# A minibinder at the strand edge of TsaE

The starting design is an 87-residue minibinder lying along an exposed strand of TsaE, a tRNA threonylcarbamoyladenosine biosynthesis protein from unclassified Pelagibacteraceae. All structures here are predicted, and the binding changes come from a computational model that scores them, not from measurement.

Target sequence: MPIATKSSKIDISKEIITQKIAEKIASKVSKNTTLLFYGNIGVGKTTFIRYLINYLQTKNGLETTEIPSPTFNIINEYEINSLIVRHFDLYRIKDKKELNNLGINENLEDYARLIEWPEILGKNIESTFKLKFEYDEKLENRYLIISNNIDFDFNEFEKI

Starting binder: NLEALFALALEAVEFLVEVFAGKSRDDSLSFDLEAPAPEGRRLRLRLEMTPNENGNVDTRVEVTLIRPDGTTISEIWEWEDLPPDDQ

This is the structural model for those sequences.
């Protein structure tokens, strides 16, 4: 076969599935990791990120904290032993000059980036995973599409 | 296991793509097959081959595991092929 793009589409209508995926992805988060979160308001991006960061905190012997959306302050930072996790929400960013002032692309070897509303960064930003959240037409069922997921192991989800 | 089921489905896709490569040049082709799988699950294979503006064929394969409770997980592969040489 020629070179193919691979993605996975997962029914996340049950909240426990969202949590399990978030915790699985959390296990792959390290310095220089970039996760991009796409999807409309209210689709569950921040909830996923909360599960992810709280899992990292628990696995590292830390108490969990509140993980609010950084919609107004743009960046929240979490120190997890030797790992710095920065949670960005770019919804309110209007032009690229504001991006440069954030330093979002600087010193990537020092932290992981979890980025909501990444559209202003452009189509070609390099990322570890792209996560797209969608509702169906009835707004009852949710799906998560994960791109660039060659190492993602789905066997753990057979039993859910 | 799930990877083995997906691998078998992909082998079937390669055969179908080879058999229908020339025909897909002129018209879109689609296949949608579903079969039982162990432990009350079902496996669904969707193959779509669509002529594109480059003179090639866009191919999309979706293999879906359908659990007994109706929830799904799918793997999706997409690529562009050249048309057959005998044109």
């Amino acid at each position: 076969m020629p070179i193919a793009t691979k993605s996975s589409k997962i029914d996340i209508s049950k909240e426990i599935i969202t949590q399990k995926i978030a915790e699985k992805i959390a296990s792959k988060v390290s310095k220089n990791t970039t996760l991009l979160f796409y999807g409309n308001i209210g689709v569950g991006k921040t909830t996923f990120i909360r599960y992810l960061i709280n899992y990292l905190q628990t696995k590292n012997g830390l108490e969990t904290t509140e993980i609010p959306s950084p919609t107004f302050n743009i960046i929240n930072e979490y120190e997890i032993n030797s790992l710095i996790v920065r949670h960005f929400d770019l919804y309110r960013i209007k032009d690229k000059k504001e991006l440069n002032n954030l330093g979002i692309n600087e010193n990537l070897e020092d932290y992981a980036r979890l980025i909501e509303w990444p559209e202003i960064l452009g189509k070609n930003i390099e990322s570890t995973f792209k996560l797209k959240f969608e509702y169906d037409e009835k707004l009852e069922n949710r799906y998560l599409i994960i791109s660039n997921n060659i190492d993602f192991d789905f066997n753990e989800f057979e039993k859910i | 296991n799930l990877e083995a089921l997906f691998a078998l489905a992909l082998e079937a896709v390669e055969f179908l793509v080879e058999v229908f490569a020339g025909k897909s040049r002129d018209d879109s082709l689609s296949f949608d097959l579903e079969a039982p799988a162990p432990e009350g699950r079902r496996l669904r294979l969707r193959l779509e081959m669509t002529p594109n503006e480059n003179g090639n064929v866009d191919t999309r394969v979706e293999v879906t595991l359908i659990r007994p409770d109706g929830t799904t997980i799918s793997e999706i592969w997409e690529w562009e092929d050249l048309p057959p040489d005998d044109q």

The binder's fourth strand pairs with the target's, its Thr72, Ser74, Ile76 and Glu78 making backbone hydrogen bonds to Asp11, Lys9, Ser7 and Thr5 respectively. Binder Trp79 rests against target Met1, Pro2 and Ala4, while binder Leu2 and Ile73 meet target Phe154. Salt bridges join binder Arg41, Asp69 and Glu75 to target Glu158, Lys14 and Lys6, in that order.

Each mutant is built on, and compared with, the best design so far, called the working design.

## The fourth strand and its surroundings

The first mutant is T71I, and in the model it appears to enhance binding. The binder's threonine only grazes target Asp11, Lys14 and Ile160, whereas isoleucine settles against Asp11, Lys14 and Ile17. Both side chains suit a strand, but the greasier isoleucine probably fits better against Ile17 and the hydrocarbon stem of Lys14. T71I enters the working design.

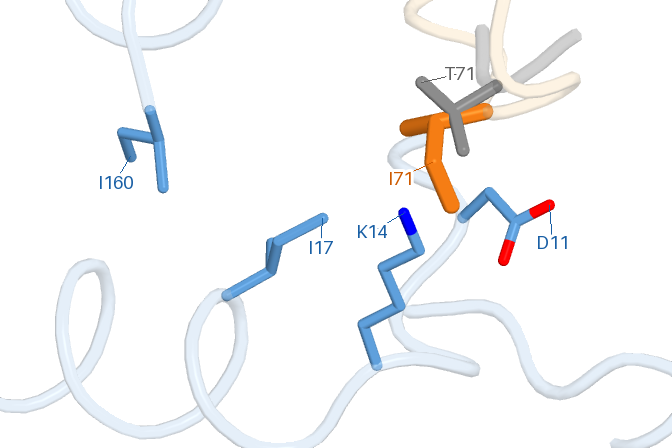
T71I beside target Asp11, Lys14, Ile17 and Ile160, with the old side chain gray, the new one orange and target residues blue. The close-ups each come from a single predicted structure, whose polar contacts are dashed; only those that persist from model to model count as bonds in the text.

Think of R41K+I71A as neutral for predicted binding. Binder Lys41 preserves the salt bridge to target Glu158, while Ala71 trades the isoleucine's contacts for one with target Phe157. Compensation may explain the tie, and the working design stays as it is.

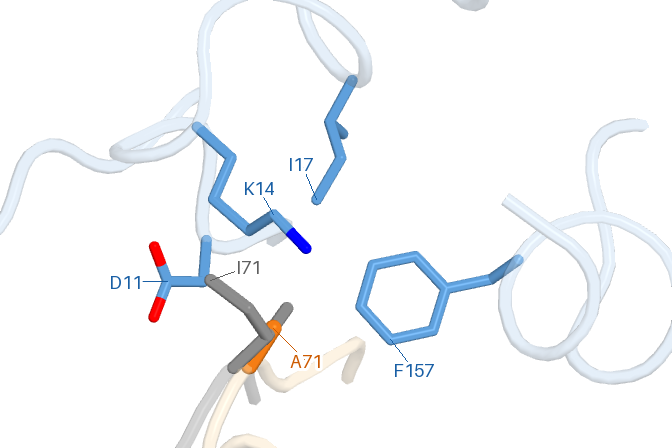
I71A with target Asp11, Lys14, Ile17 and Phe157.

In terms of predicted binding, D27E+E75R improves on the working design. Binder residue 27 has no steady target contact in either form. Arg75 gives up the salt bridge to target Lys6 and only brushes Ser7, Ser8, Phe152 and Phe154, while binder Val17 and Glu18 gain contact with target Met1. The local contacts do not explain the gain, and neither mutation can be credited alone. Both are carried forward.

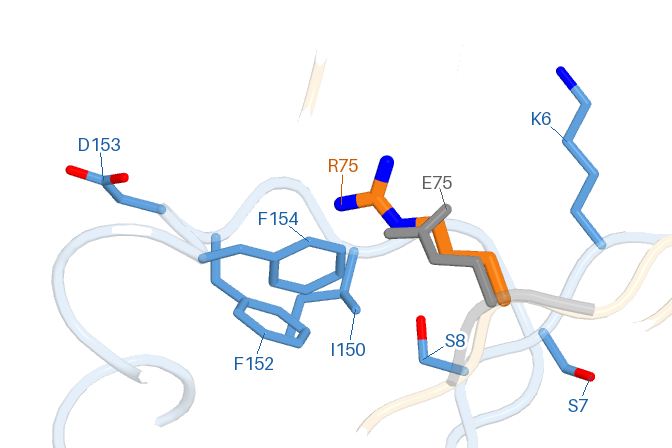
E75R among target Lys6, Ser7, Ser8, Ile150, Phe152, Asp153 and Phe154.

Next comes F6M+I71V, which the model expects to impair binding. Binder Met6 newly reaches target Phe154, but Val71 keeps Lys14 and loses Asp11. Since alanine was tolerated at 71 in another pairing, a smaller side chain is not a sufficient explanation.

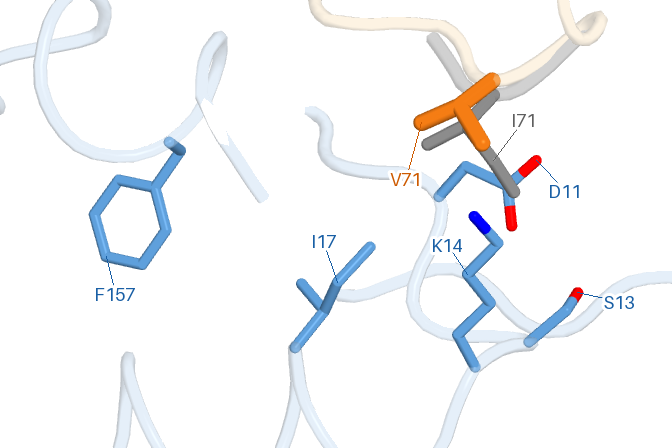
I71V with target Asp11, Ser13, Lys14, Ile17 and Phe157.

## Around target Glu158 and Met1

Think of A7E+R41G as a large predicted downgrade. Binder residue 7 makes no steady target contact before or after, while Gly41 removes the salt bridge to target Glu158. Binder Leu65 also leaves Glu158, and Val17 and Glu18 leave Met1. The lost charge is a plausible cause, given that lysine was tolerated, though glycine could also loosen the strand and A7E may contribute.

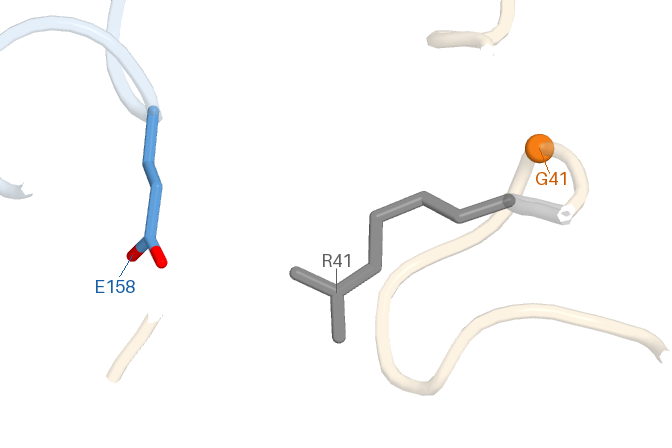
R41G beside target Glu158.

For modeled binding, V17I is neither a gain nor a loss. Either side chain touches target Met1, and binder Glu14 takes up that contact as Glu18 drops it. The extra carbon seems to add little, so Val17 stays.

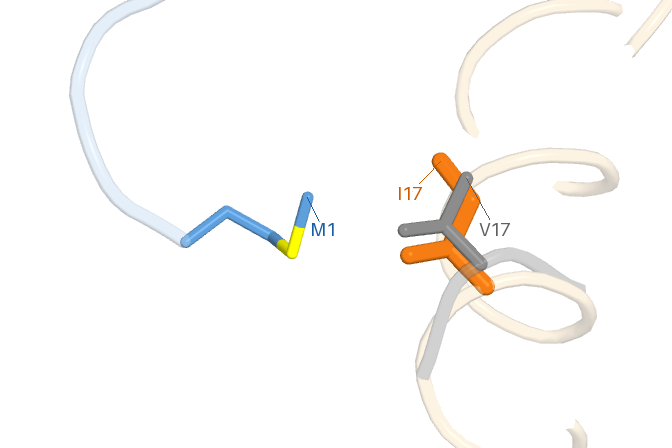
V17I beside target Met1.

The model then takes V13A+V17I, which appears to leave binding unaffected. Binder Ile17 again meets target Met1, and residue 13 has no steady target contact either way. Comparison with V17I alone suggests that trimming Val13 costs little.

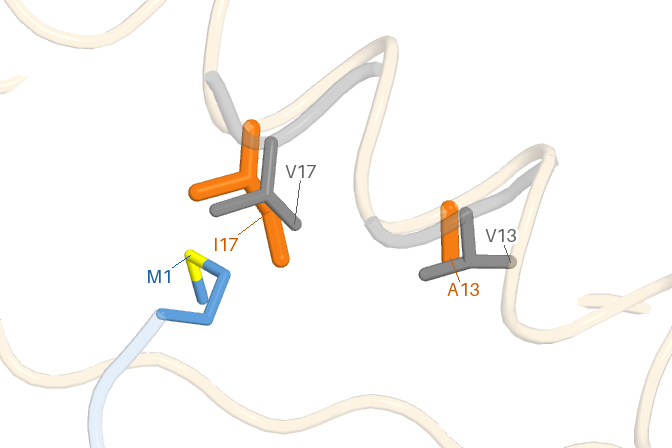
V13A+V17I with target Met1.

Count W79E as a large downgrade to predicted binding. The binder's tryptophan spans target Met1, Pro2 and Ala4 and hydrogen-bonds to the Pro2 backbone. Glutamate retains only Ala4, and binder Val17 and Glu18 lose Met1 too. This single mutation isolates the position: a broad ring probably gives the target's nonpolar N-terminus a platform that a smaller, charged group cannot.

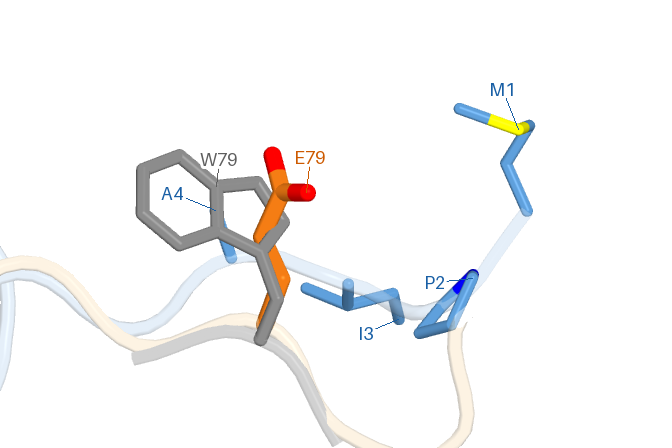
W79E with target Met1, Pro2, Ile3 and Ala4.

## Along the binder's sheet

By prediction, R67L+R75H is a step backward from the working design. Binder Arg67 hydrogen-bonds to the backbone of target Phe157 and Ile160, whereas leucine merely leans on Ile160. His75 gains firmer contact with target Phe154. The lost hydrogen bonds may outweigh both that contact and the removal of a positive charge near target Lys14.

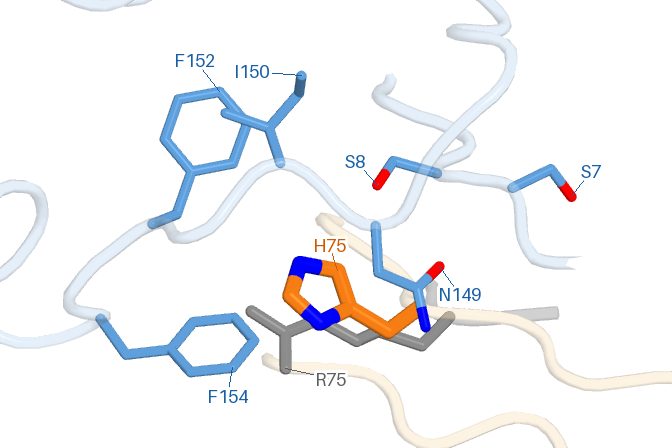
R75H among target Ser7, Ser8, Asn149, Ile150, Phe152 and Phe154.

Modeled next is E18D+E78W, which appears to weaken binding. The binder's shorter Asp18 hardly reaches target Met1. Trp78 keeps the backbone hydrogen bond to target Thr5, but its ring finds no new partner. Losing the Glu18 contact was harmless with V17I, so the contacts leave this decline largely unexplained.

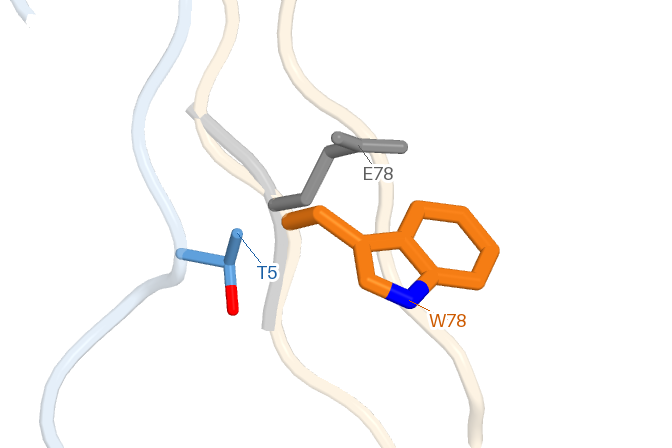
E78W beside target Thr5.

Think of S74D+I76N as a severe predicted downgrade. The original binder residues pair with target Lys9 and Ser7, and the Ile76 side chain also lies against Lys9. The model cannot place the mutant reliably, so its contacts are unknown. Aspartate and asparagine are both poor strand formers and may undermine the pairing.

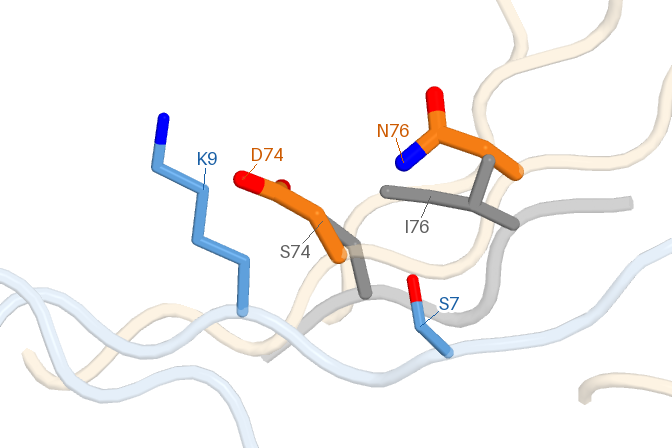
S74D+I76N with target Ser7 and Lys9.

## The first helix and the strand edge

In predicted binding, L8A+L10F is an improvement on the working design. Neither binder position steadily touches the target before or after, although binder Glu14 gains contact with target Met1. The helix may sit differently within the binder, but that is conjecture. Both mutations are carried forward.

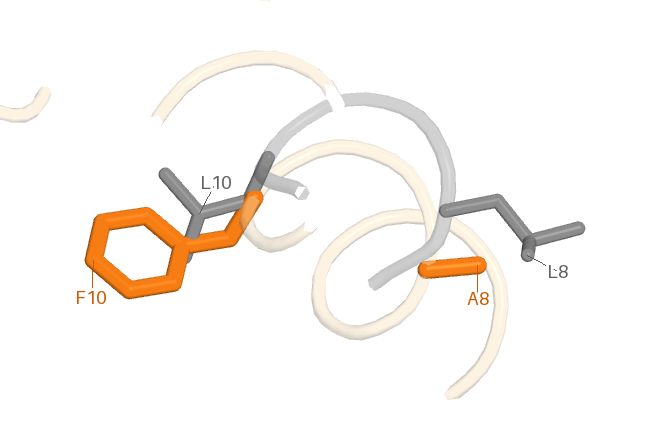
L8A+L10F, with no target residue close enough to draw.

With V17I+G22K, the model points to weaker binding. Binder Lys22, like the glycine, makes no steady target contact, yet Glu14, Ile17 and Glu18 all lose target Met1. Because V17I was neutral earlier, suspicion falls on G22K, though the helix has since changed at 8 and 10.

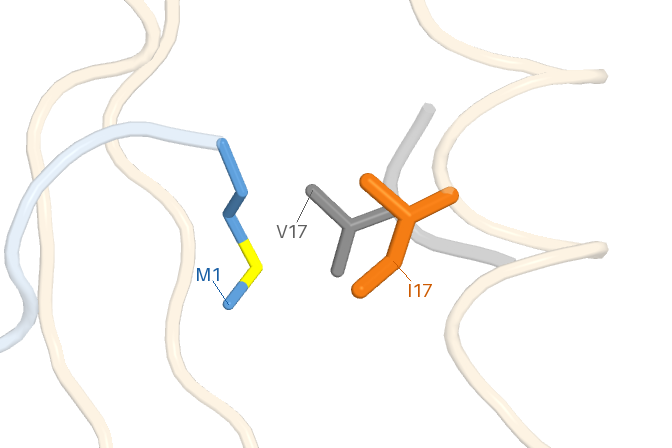
V17I beside target Met1.

Regard E3D+L82Y as a large downgrade to expected binding. Binder Glu3 touches target Asp153 and Asn155 and hydrogen-bonds to the Phe154 backbone, while Leu82 covers Met1 and Pro2. Neither replacement holds a steady contact. Aspartate may be too short and tyrosine too bulky, but the blame cannot be divided.

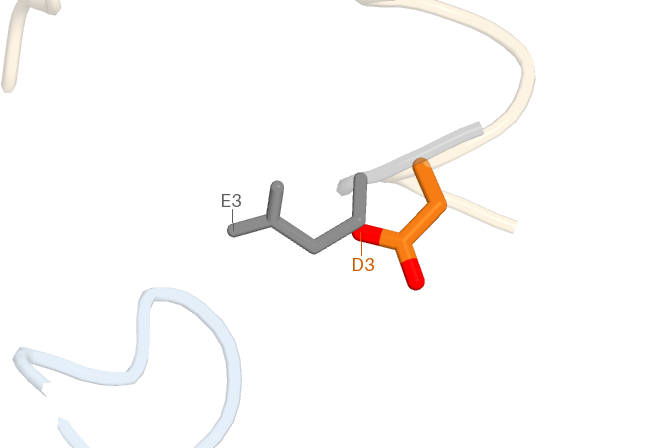
E3D, with the old binder laid onto the new pose and no target residue close enough to draw.

In terms of predicted binding, S74Y+L82F is a long step backward. The binder's Ser74 pairs with target Lys9 and its Leu82 meets Met1 and Pro2, but the mutant has no trustworthy placement. Both aromatic substitutions at 82 accompany large losses, which hints at crowding, although neither is tested alone.

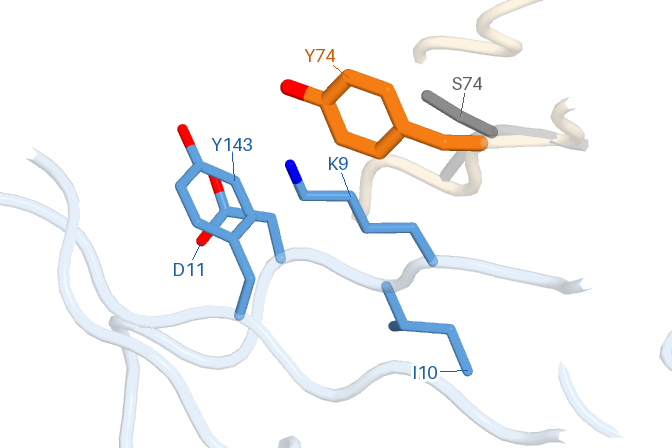
S74Y with target Lys9, Ile10, Asp11 and Tyr143.

The model is next given L2F+S74E, which appears to impair binding. Binder Phe2 adds target Phe157 to the leucine's contacts, and Glu74 keeps its backbone hydrogen bond while also lying against target Lys9. Elsewhere, binder Glu18 loses Met1 and Leu65 loses Glu158. No clear cause emerges, a reminder that added local contacts need not improve the whole interface.

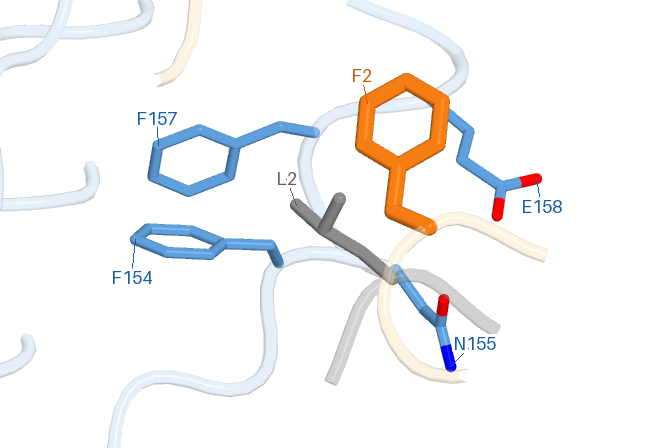
L2F with target Phe154, Asn155, Phe157 and Glu158.

## What the target wants

The best design carries L8A+L10F+D27E+T71I+E75R. Its modeled interface is confident, and its predicted binding is far better than the start's.

Final binder: NLEALFAAAFEAVEFLVEVFAGKSRDESLSFDLEAPAPEGRRLRLRLEMTPNENGNVDTRVEVTLIRPDGITISRIWEWEDLPPDDQ

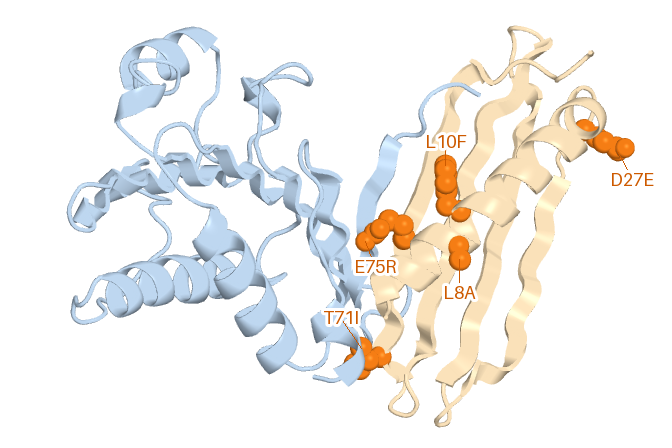
The whole final complex, with the target pale blue, the binder pale orange and side chains that differ from the start as orange spheres.

The predictions favor a binder strand paired with target Thr5 through Asp11, using binder positions 72, 74, 76 and 78. They favor keeping Ser74 and Ile76, since every mutant that changes them does worse, though always with two mutations at once.

The clearest side-chain evidence is for the binder's Trp79, a broad ring against the target's N-terminus, and for isoleucine over threonine at 71, beside target Lys14 and Ile17. Paired mutations suggest a positive charge at binder 41 for target Glu158, a hydrogen-bond donor such as Arg67 for the target's C-terminal backbone, and retaining Leu2, Glu3 and Leu82. Binder position 17 accepts valine or isoleucine, and 75 needs no salt bridge to target Lys6.

The predictions argue against an acid at binder 79 and, less certainly, against glycine at 41, aromatics at 82 and poor strand formers along the paired edge.